# Fitting a nanobody to a helical face of a Nudix hydrolase

How does a binder grip a surface that offers so little to hold? This site, on a Nudix hydrolase domain-containing protein from the Terrabacteria group, is largely helical and rich in alanine. Methyl groups give only shallow nonpolar contact, while the nearby aspartates and exposed backbone need polar partners if they are shielded from water.

Target sequence: MTKIRPLALGVICRGDDLLVFEGRDHAKGETYHRPLGGGIEFGETAAEALHREFQEELAAELTSVEQIAVLENVFTFEGRPGHEIVFLFTADLIDKAFYERDEVGVVLDDGARVHWLPMADVASGKAILYPDGLADLLAARD

Starting nanobody: EVQLVESGGGLVQAGGSLRLSCVASGIIVSKSIIAWYRQPPGNERDWVATIFRSLTVYADSVKGRFTVSRDNAKNTLYLQMNSLEPEDTATYYCWDKGNKIWGQGTLVTVSS

Structure prediction before any mutation:
Amino acid sequence: MTKIRPLALGVICRGDDLLVFEGRDHAKGETYHRPLGGGIEFGETAAEALHREFQEELAAELTSVEQIAVLENVFTFEGRPGHEIVFLFTADLIDKAFYERDEVGVVLDDGARVHWLPMADVASGKAILYPDGLADLLAARD
Amino acid sequence: EVQLVESGGGLVQAGGSLRLSCVASGIIVSKSIIAWYRQPPGNERDWVATIFRSLTVYADSVKGRFTVSRDNAKNTLYLQMNSLEPEDTATYYCWDKGNKIWGQGTLVTVSS
């Protein structure tokens, strides 16, 4: 029924902007933002899942992939409990065209808006960034 | 133990300037998300400004008048307040997002 989900997420930066998709939590009435990525499938490493998810979601190839943290994420989403172990990576997109536009695209399988989120909006409270602790981790790294 | 200690508040005439300090211990200011809030008498705390790495962001009500800076050697955050107005009268607090810790506050009173 409930399970702990292993997740791989990719932090892609354009200066002080972060590549995110936009999502909705209807129970909370909130718009939120999260880095792209997804569940680690049986037989994959976290890095392999990251590459696969970026290809599936954005048709994008990654370079400079580096694991920077593992986060434990216990939360409520859509009024239901969630529990994730998040393997967090930094990476770059090979195709530089992605960096040259503010509206990057949509997630290919569900249409979620993909864009560059200014970290100033996270700092001011204008934008919600998940998972919890991500902004604090980025602040600590220089 | 994380501590934040604000200082530099006082009585100032409208149009004047004041610099507040927030001395931190138990965290490294340059690696933290730290914000200034203020609580006007009889009101809720309002966000004023946040510093995050090289970014500084401000509430619309204080843009152009207030500046956040830090001194990493002293592990201290500053709030420079210029062109003060009576509406800026409040107790000013610094807040560390990561540990969810408030300082004790410093009172600023702006007289007309």
């Amino acid at each position: 029924m409930t399970k702990i989900r292993p997740l791989a997420l990719g932090v892609i930066c354009r200066g002080d902007d972060l590549l995110v998709f936009e999502g909705r939590d209807h129970a909370k009435g909130e718009t939120y933002h999260r880095p792209l990525g997804g569940g680690i499938e049986f037989g994959e490493t976290a890095a392999e899942a990251l590459h696969r998810e970026f290809q599936e979601e954005l048709a994008a190839e990654l370079t400079s992939v580096e694991q920077i943290a593992v986060l434990e994420n216990v939360f409520t989403f859509e009024g239901r409990p969630g529990h994730e172990i998040v393997f967090l990576f930094t990476a770059d997109l090979i195709d530089k065209a992605f960096y040259e536009r503010d509206e990057v695209g949509v997630v290919l399988d569900d249409g979620a808006r993909v864009h560059w989120l200014p970290m100033a909006d996270v700092a001011s409270g204008k934008a919600i960034l998940y998972p919890d602790g991500l902004a604090d981790l980025l602040a600590a790294r220089d | 133990e994380v501590q934040l200690v604000e200082s530099g508040g006082g009585l100032v005439q409208a149009g004047g300037s004041l610099r507040l300090s927030c001395v931190a211990s138990g965290i490294i200011v340059s690696k933290s998300i730290i914000a200034w809030y203020r609580q006007p008498p009889g009101n809720e705390r309002d966000w004023v400004a946040t510093i995050f790495r090289s970014l500084t962001v401000y509430a619309d009500s204080v843009k152009g008048r207030f500046t956040v800076s830090r001194d990493n050697a002293k592990n201290t955050l500053y709030l420079q307040m210029n062109s003060l107005e009576p509406e800026d009268t409040a107790t000013y607090y610094c807040w560390d997002k990561g540990n969810k810790i408030w300082g004790q506050g410093t009172l600023v009173t702006v007289s007309s």

All structures and binding effects described here are computed, and none is measured. Numbering runs sequentially along each chain and follows no antibody scheme. Asp16 and residues numbered above 112 belong to the target; all others named are the nanobody's. Each variant is built on and compared with the incumbent, the best design so far, which stays in place unless a variant displaces it.

## CDR1, CDR2 and the helical alanines

Variant 1 combines S30P, I33G and G98S. The nanobody's Ile33 rests on target Ala135, Asp136 and Ala139, while Ser30 grazes Ala139 and Gly98 grazes Asp136. How does the interface respond?

Result: Predicted affinity falls sharply, and no reliable binding mode emerges. Removing the isoleucine side chain plausibly leaves a gap, though any of the replacements could contribute.

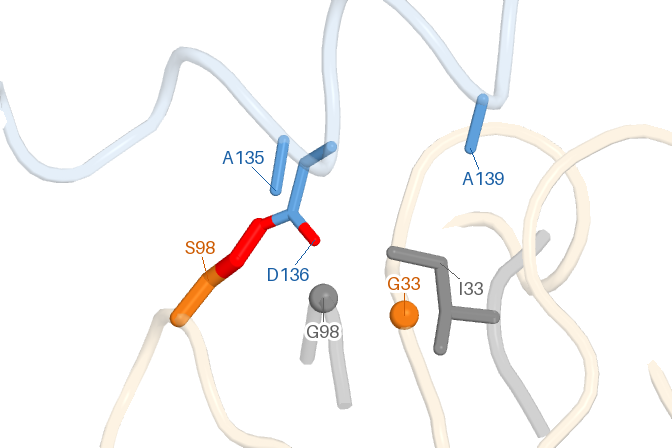
I33G and G98S beside Ala135, Asp136 and Ala139, with old side chains gray, new ones orange and target residues blue. Dashes in these pictures mark polar contacts in a single prediction; the text counts only contacts that most of the models share.

Variant 2 makes T50M. Thr50 in CDR2 lies against target Ala123 and hydrogen-bonds to its backbone. What does methionine do here?

Result: It is expected to reduce affinity greatly, and the nanobody cannot be placed with confidence. The long, flexible chain may fit this space poorly.

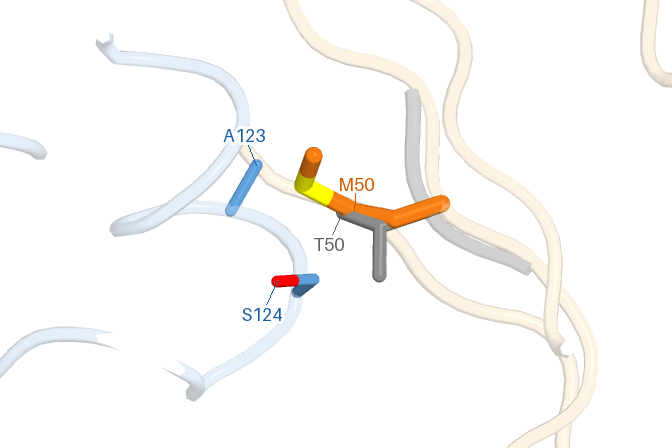
T50M near Ala123 and Ser124, laid onto the earlier design's pose.

Variant 3, T50V, keeps threonine's branched shape but swaps the hydroxyl facing Ala123 for a methyl. Does that matter?

Result: The modelled interface deteriorates, and the pose is uncertain. Valine may give up a hydrogen bond without adding enough packing in these surroundings.

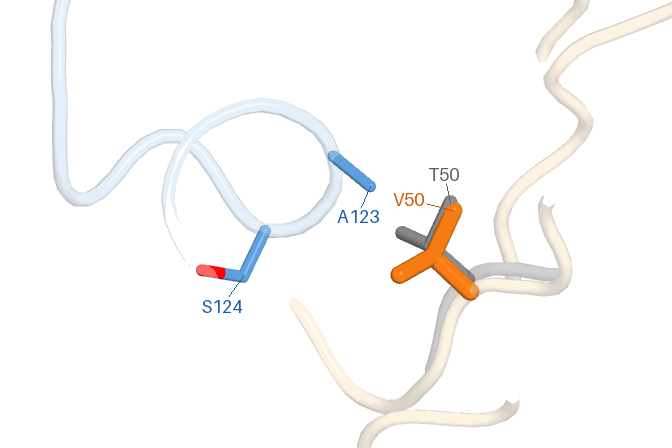
T50V near Ala123 and Ser124.

Variant 4 pairs K31Y with R53D. Lys31 leans on target Ala140; Arg53 hydrogen-bonds to the Leu138 backbone and touches Ala139 and Asp142. What follows?

Result: The pair is predicted to impair binding severely, leaving no dependable pose. An aspartate beside target Asp142 could be repelled, but the tyrosine's share is unknown.

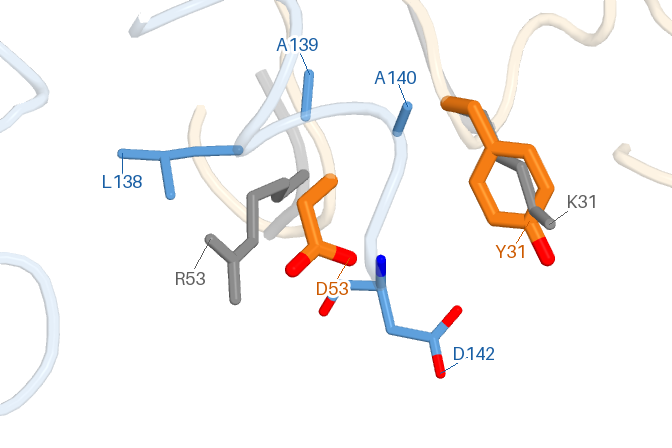
R53D and K31Y near Leu138, Ala139, Ala140 and Asp142, laid onto the earlier design's pose.

## Around Asp136 and Met119

Variant 5 is G98A. Gly98 in CDR3 only brushes target Asp136. What difference does a methyl group make?

Result: Predicted affinity rises, and this variant becomes the incumbent. Ala98 sits against Asp136, although Leu55 loses contact with Ala120. The methyl probably fills a small gap and may also steady the loop.

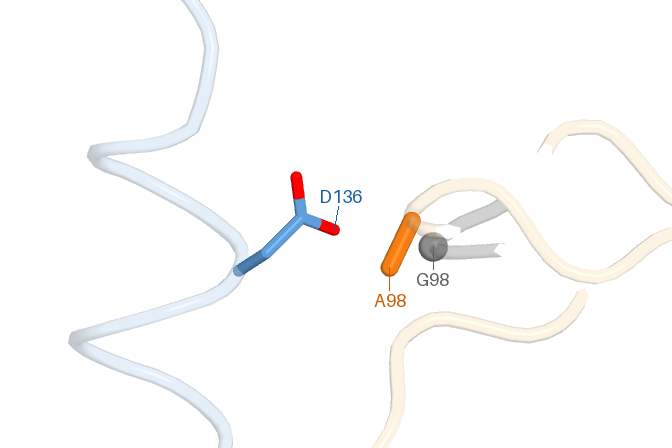
G98A beside Asp136.

Variant 6 brings F52Y and T56P. Phe52 covers target Met119 and Ala139, whereas Thr56 makes no lasting contact. How does the pair fare?

Result: The modelled interface improves, and both replacements are carried forward. Tyr52 keeps those contacts and adds Asp16 and Ala123, while Pro56 stays clear of the target. Arg53 gains hydrogen bonds to the Leu138 and Arg141 backbone but loses its packing and salt bridge with Asp142, and Ile33 leaves Asp136. A hydroxyl may suit the polar edge of this patch, though this variant cannot separate the two replacements.

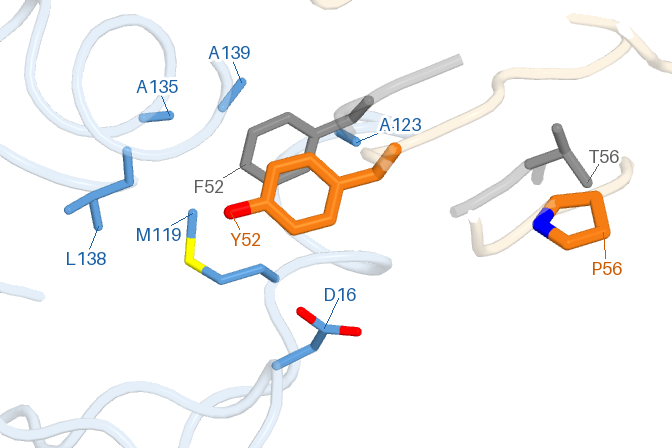
F52Y and T56P, with Asp16, Met119, Ala123 and Ala139 among the target residues drawn.

## Ala139 and the neighboring loops

Variant 7 introduces S32H and I33P. Ser32 skims target Ala139, and Ile33 now spans Ala123, Ala135 and Ala139. What happens when both become rings?

Result: Predicted affinity decreases steeply, with no trustworthy pose. Proline may lack the reach to bridge these alanines or may distort the backbone, and histidine could add crowding.

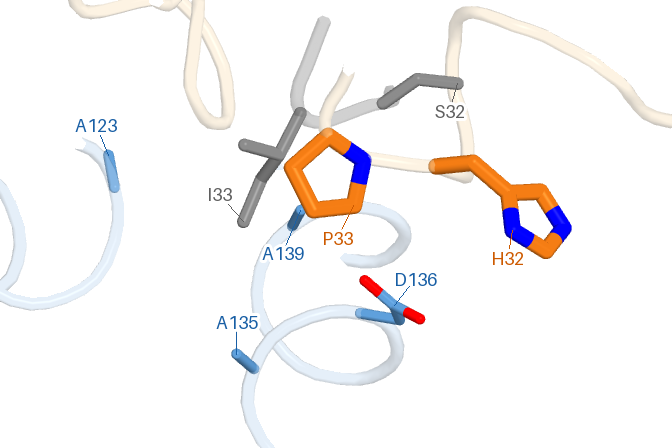
I33P and S32H near Ala123, Ala135, Asp136 and Ala139.

Variant 8 combines S32D, Y52F and L55F. Ser32 is barely in contact with Ala139, Tyr52 touches Asp16, Met119, Ala123 and Ala139, and Leu55 is back against target Ala120. What is the net effect?

Result: The modelled interface deteriorates badly, and its geometry becomes uncertain. Added negative charge near an acidic site, a missing hydroxyl and a bulkier side chain are all possible causes.

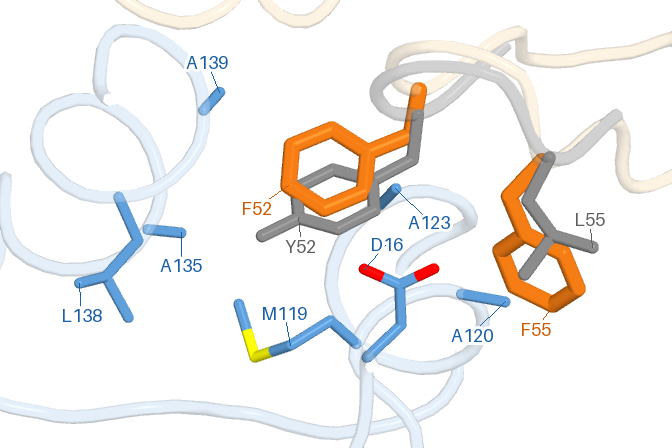
Y52F and L55F near Asp16, Met119, Ala120, Ala123 and Ala139, laid onto the earlier design's pose.

Variant 9 makes T50N, Y52R and L55F. Thr50 meets Ala123, Tyr52 covers the Met119 patch, and Leu55 meets Ala120. How does this version of CDR2 compare?

Result: It is expected to reduce affinity substantially, and no convincing pose is found. Arginine could in principle pair with target Asp16, but it may be a poor substitute for a ring on nonpolar surface. The other replacements cloud that reading.

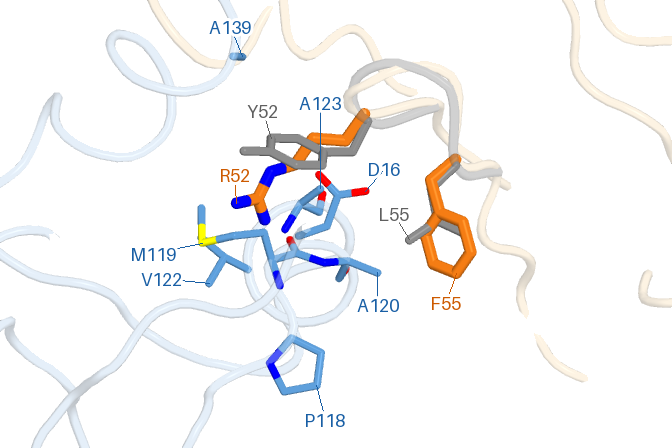
Y52R and L55F near Asp16, Met119, Ala120 and Ala123, laid onto the earlier design's pose.

Variant 10 carries T50F, R53I and L55Y. Thr50 and Leu55 touch Ala123 and Ala120. Arg53 forms a salt bridge with Asp16 and hydrogen-bonds to the backbone of Leu138, Arg141 and Asp142. What does a more hydrophobic loop do?

Result: Predicted affinity falls a long way, and the placement is unreliable. Isoleucine cannot supply arginine's polar bonds, and the new rings may be too large for the shallow surface.

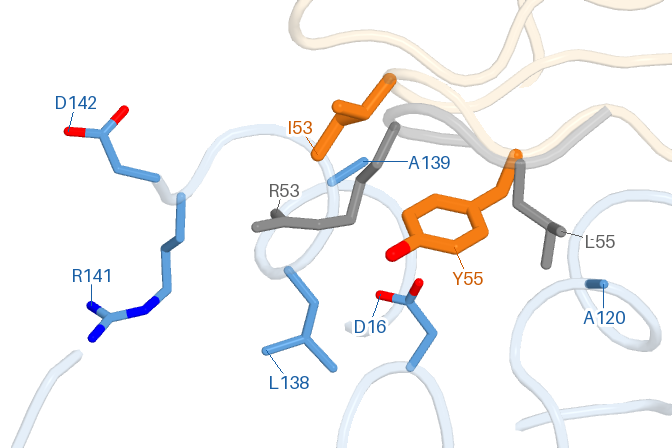
R53I and L55Y near Asp16, Ala120, Leu138, Arg141 and Asp142, laid onto the earlier design's pose.

Variant 11 is Y52F alone, with Pro56 retained. Tyr52 contacts Asp16, Met119, Ala123 and Ala139. What does removing its hydroxyl change?

Result: Predicted affinity decreases. Phe52 touches Met119, Leu138 and Ala139 but misses Asp16 and Ala123, and Arg53 loses its hydrogen bonds to Leu138 and Arg141. This isolates a benefit of tyrosine, which seems to help position the neighboring arginine.

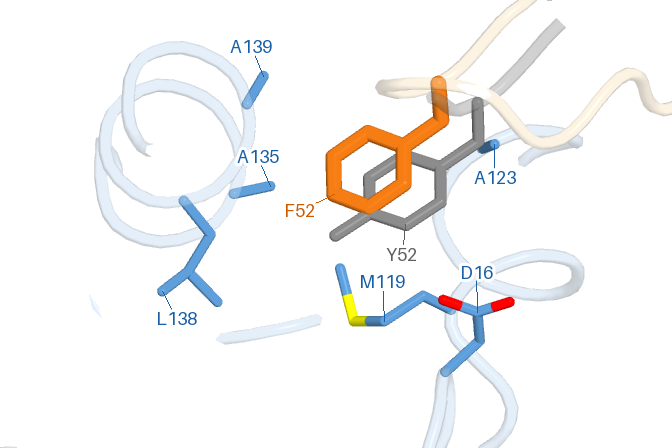
Y52F near Asp16, Met119, Ala123, Leu138 and Ala139.

Variant 12, R53Y, changes only the arginine that engages Asp16 and the backbone of Leu138, Arg141 and Asp142. How does tyrosine compare?

Result: It is predicted to impair binding markedly, with no settled pose. A helix end exposes backbone carbonyls, which arginine's flexible, charged donor group probably serves better than a lone hydroxyl on a rigid ring.

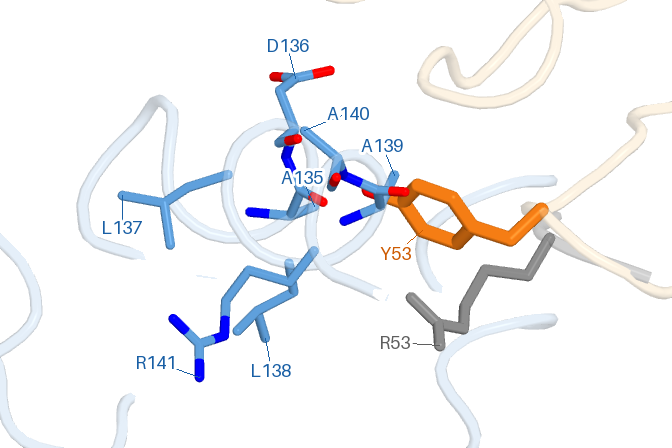
R53Y near Leu138, Ala139, Ala140 and Arg141, laid onto the earlier design's pose.

## The Ala123 patch and the Asp136 helix

Variant 13 is T50L. Thr50 still touches target Ala123 and hydrogen-bonds to its backbone. What does leucine bring?

Result: The replacement is expected to enhance affinity and enters the incumbent. Leu50 lies against Ala123 and Ser124, while Tyr52 loses Ala123. The hydrogen bond is apparently dispensable when packing compensates, although the methionine and valine variants were built on an earlier design.

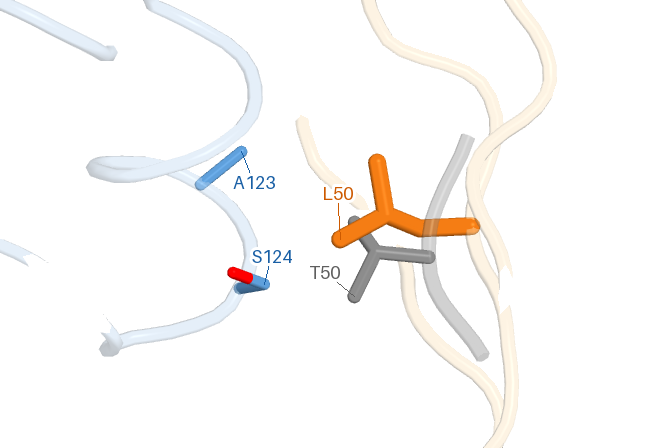
T50L beside Ala123 and Ser124.

Variant 14 combines L50V, S54T and K97R. Leu50 contacts Ala123 and Ser124, Ser54 has no stable target contact, and Lys97 forms a salt bridge with Asp136. Which way does the prediction move?

Result: Predicted affinity increases, and all three replacements are kept. Val50 touches Ala123, Thr54 remains off the target, and Arg97 preserves the salt bridge. Tyr52 regains Ala123, while Arg53 loses its bridge to Asp16. The contacts do not clearly explain the gain, and no single replacement can be credited. Valine's different showing in variant 3 suggests that context matters at position 50.

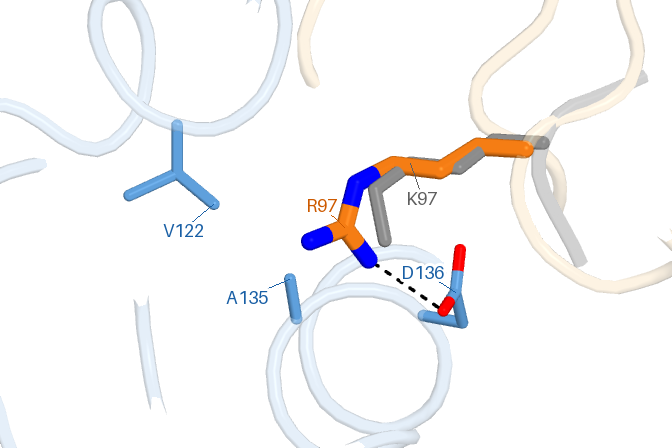
K97R near Val122, Ala135 and Asp136.

Variant 15 makes R97Y, replacing the salt-bridge partner of target Asp136 with an aromatic ring. How does the exchange work out?

Result: The modelled interface deteriorates. Tyr97 reaches Val122 and Ala135, and Arg53 picks up Ala139, but the salt bridge is gone. The extra packing apparently does not repay the lost charge pair.

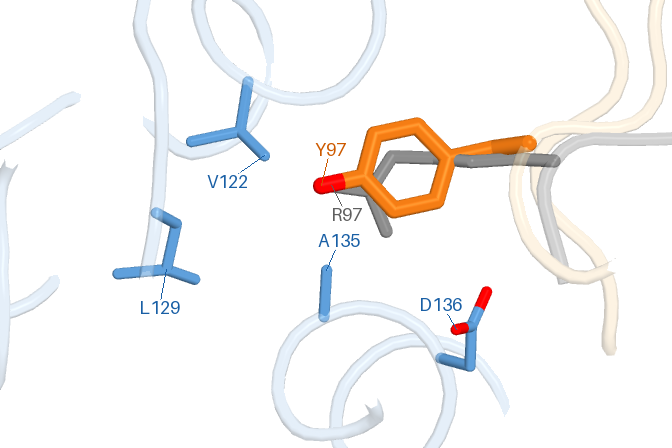
R97Y near Val122, Leu129, Ala135 and Asp136.

Variant 16 joins K31Y, I33V and V57M. Lys31 rests on Ala140, Ile33 on Ala123, Ala135 and Ala139, and Val57 on Ala120. What comes of resizing these side chains?

Result: Predicted affinity falls heavily, and the pose cannot be trusted. Valine may be too short to span the helices, or the larger replacements may crowd them.

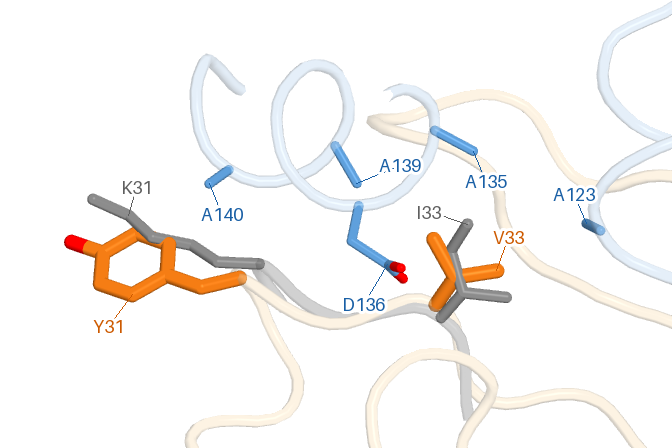
I33V and K31Y near Ala123, Ala135, Ala139 and Ala140.

## What this surface asks of a binder

The best design is variant 14, which carries T50V, F52Y, S54T, T56P, K97R and G98A. Its modelled interface is confident, and its predicted binding is far better than the starting nanobody's.

Final nanobody: EVQLVESGGGLVQAGGSLRLSCVASGIIVSKSIIAWYRQPPGNERDWVAVIYRTLPVYADSVKGRFTVSRDNAKNTLYLQMNSLEPEDTATYYCWDRANKIWGQGTLVTVSS

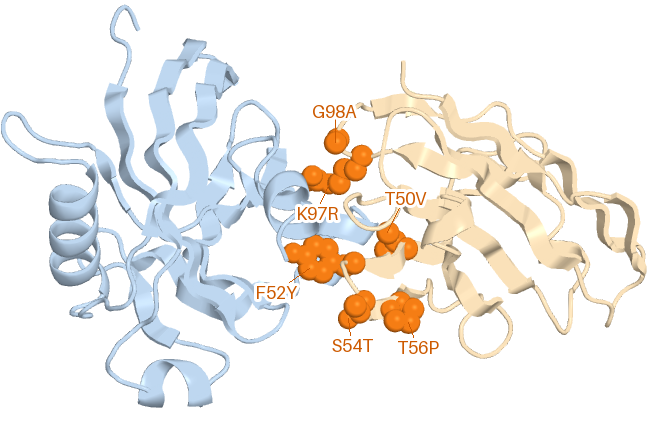
The final complex, with the target pale blue, the nanobody pale orange and side chains that differ from the start as orange spheres.

The predictions favor a close-fitting nonpolar center. The nanobody's Ile33 bridges target Ala123, Ala135 and Ala139, and Tyr52 covers Met119 while reaching Asp16, with its hydroxyl preferred over plain phenylalanine. Position 50 suits a branched aliphatic side chain against Ala123: leucine, or valine in the final context. Lys31, Trp47 and Val57 complete the contact at Ala140, Ser124 and Ala120.

At the edges, the predictions favor positive side chains, with Arg53 bonding to the Leu138 and Arg141 backbone and arginine or lysine at 97 pairing with Asp136. Small Ala98 also packs against Asp136 and hydrogen-bonds to it through its own backbone.

They disfavor tyrosine in place of either arginine, and methionine at 50. Shrinking Ile33, adding acidic residues and placing rings at 31 or 55 also accompany large predicted losses, but only in combinations, so those warnings are less certain.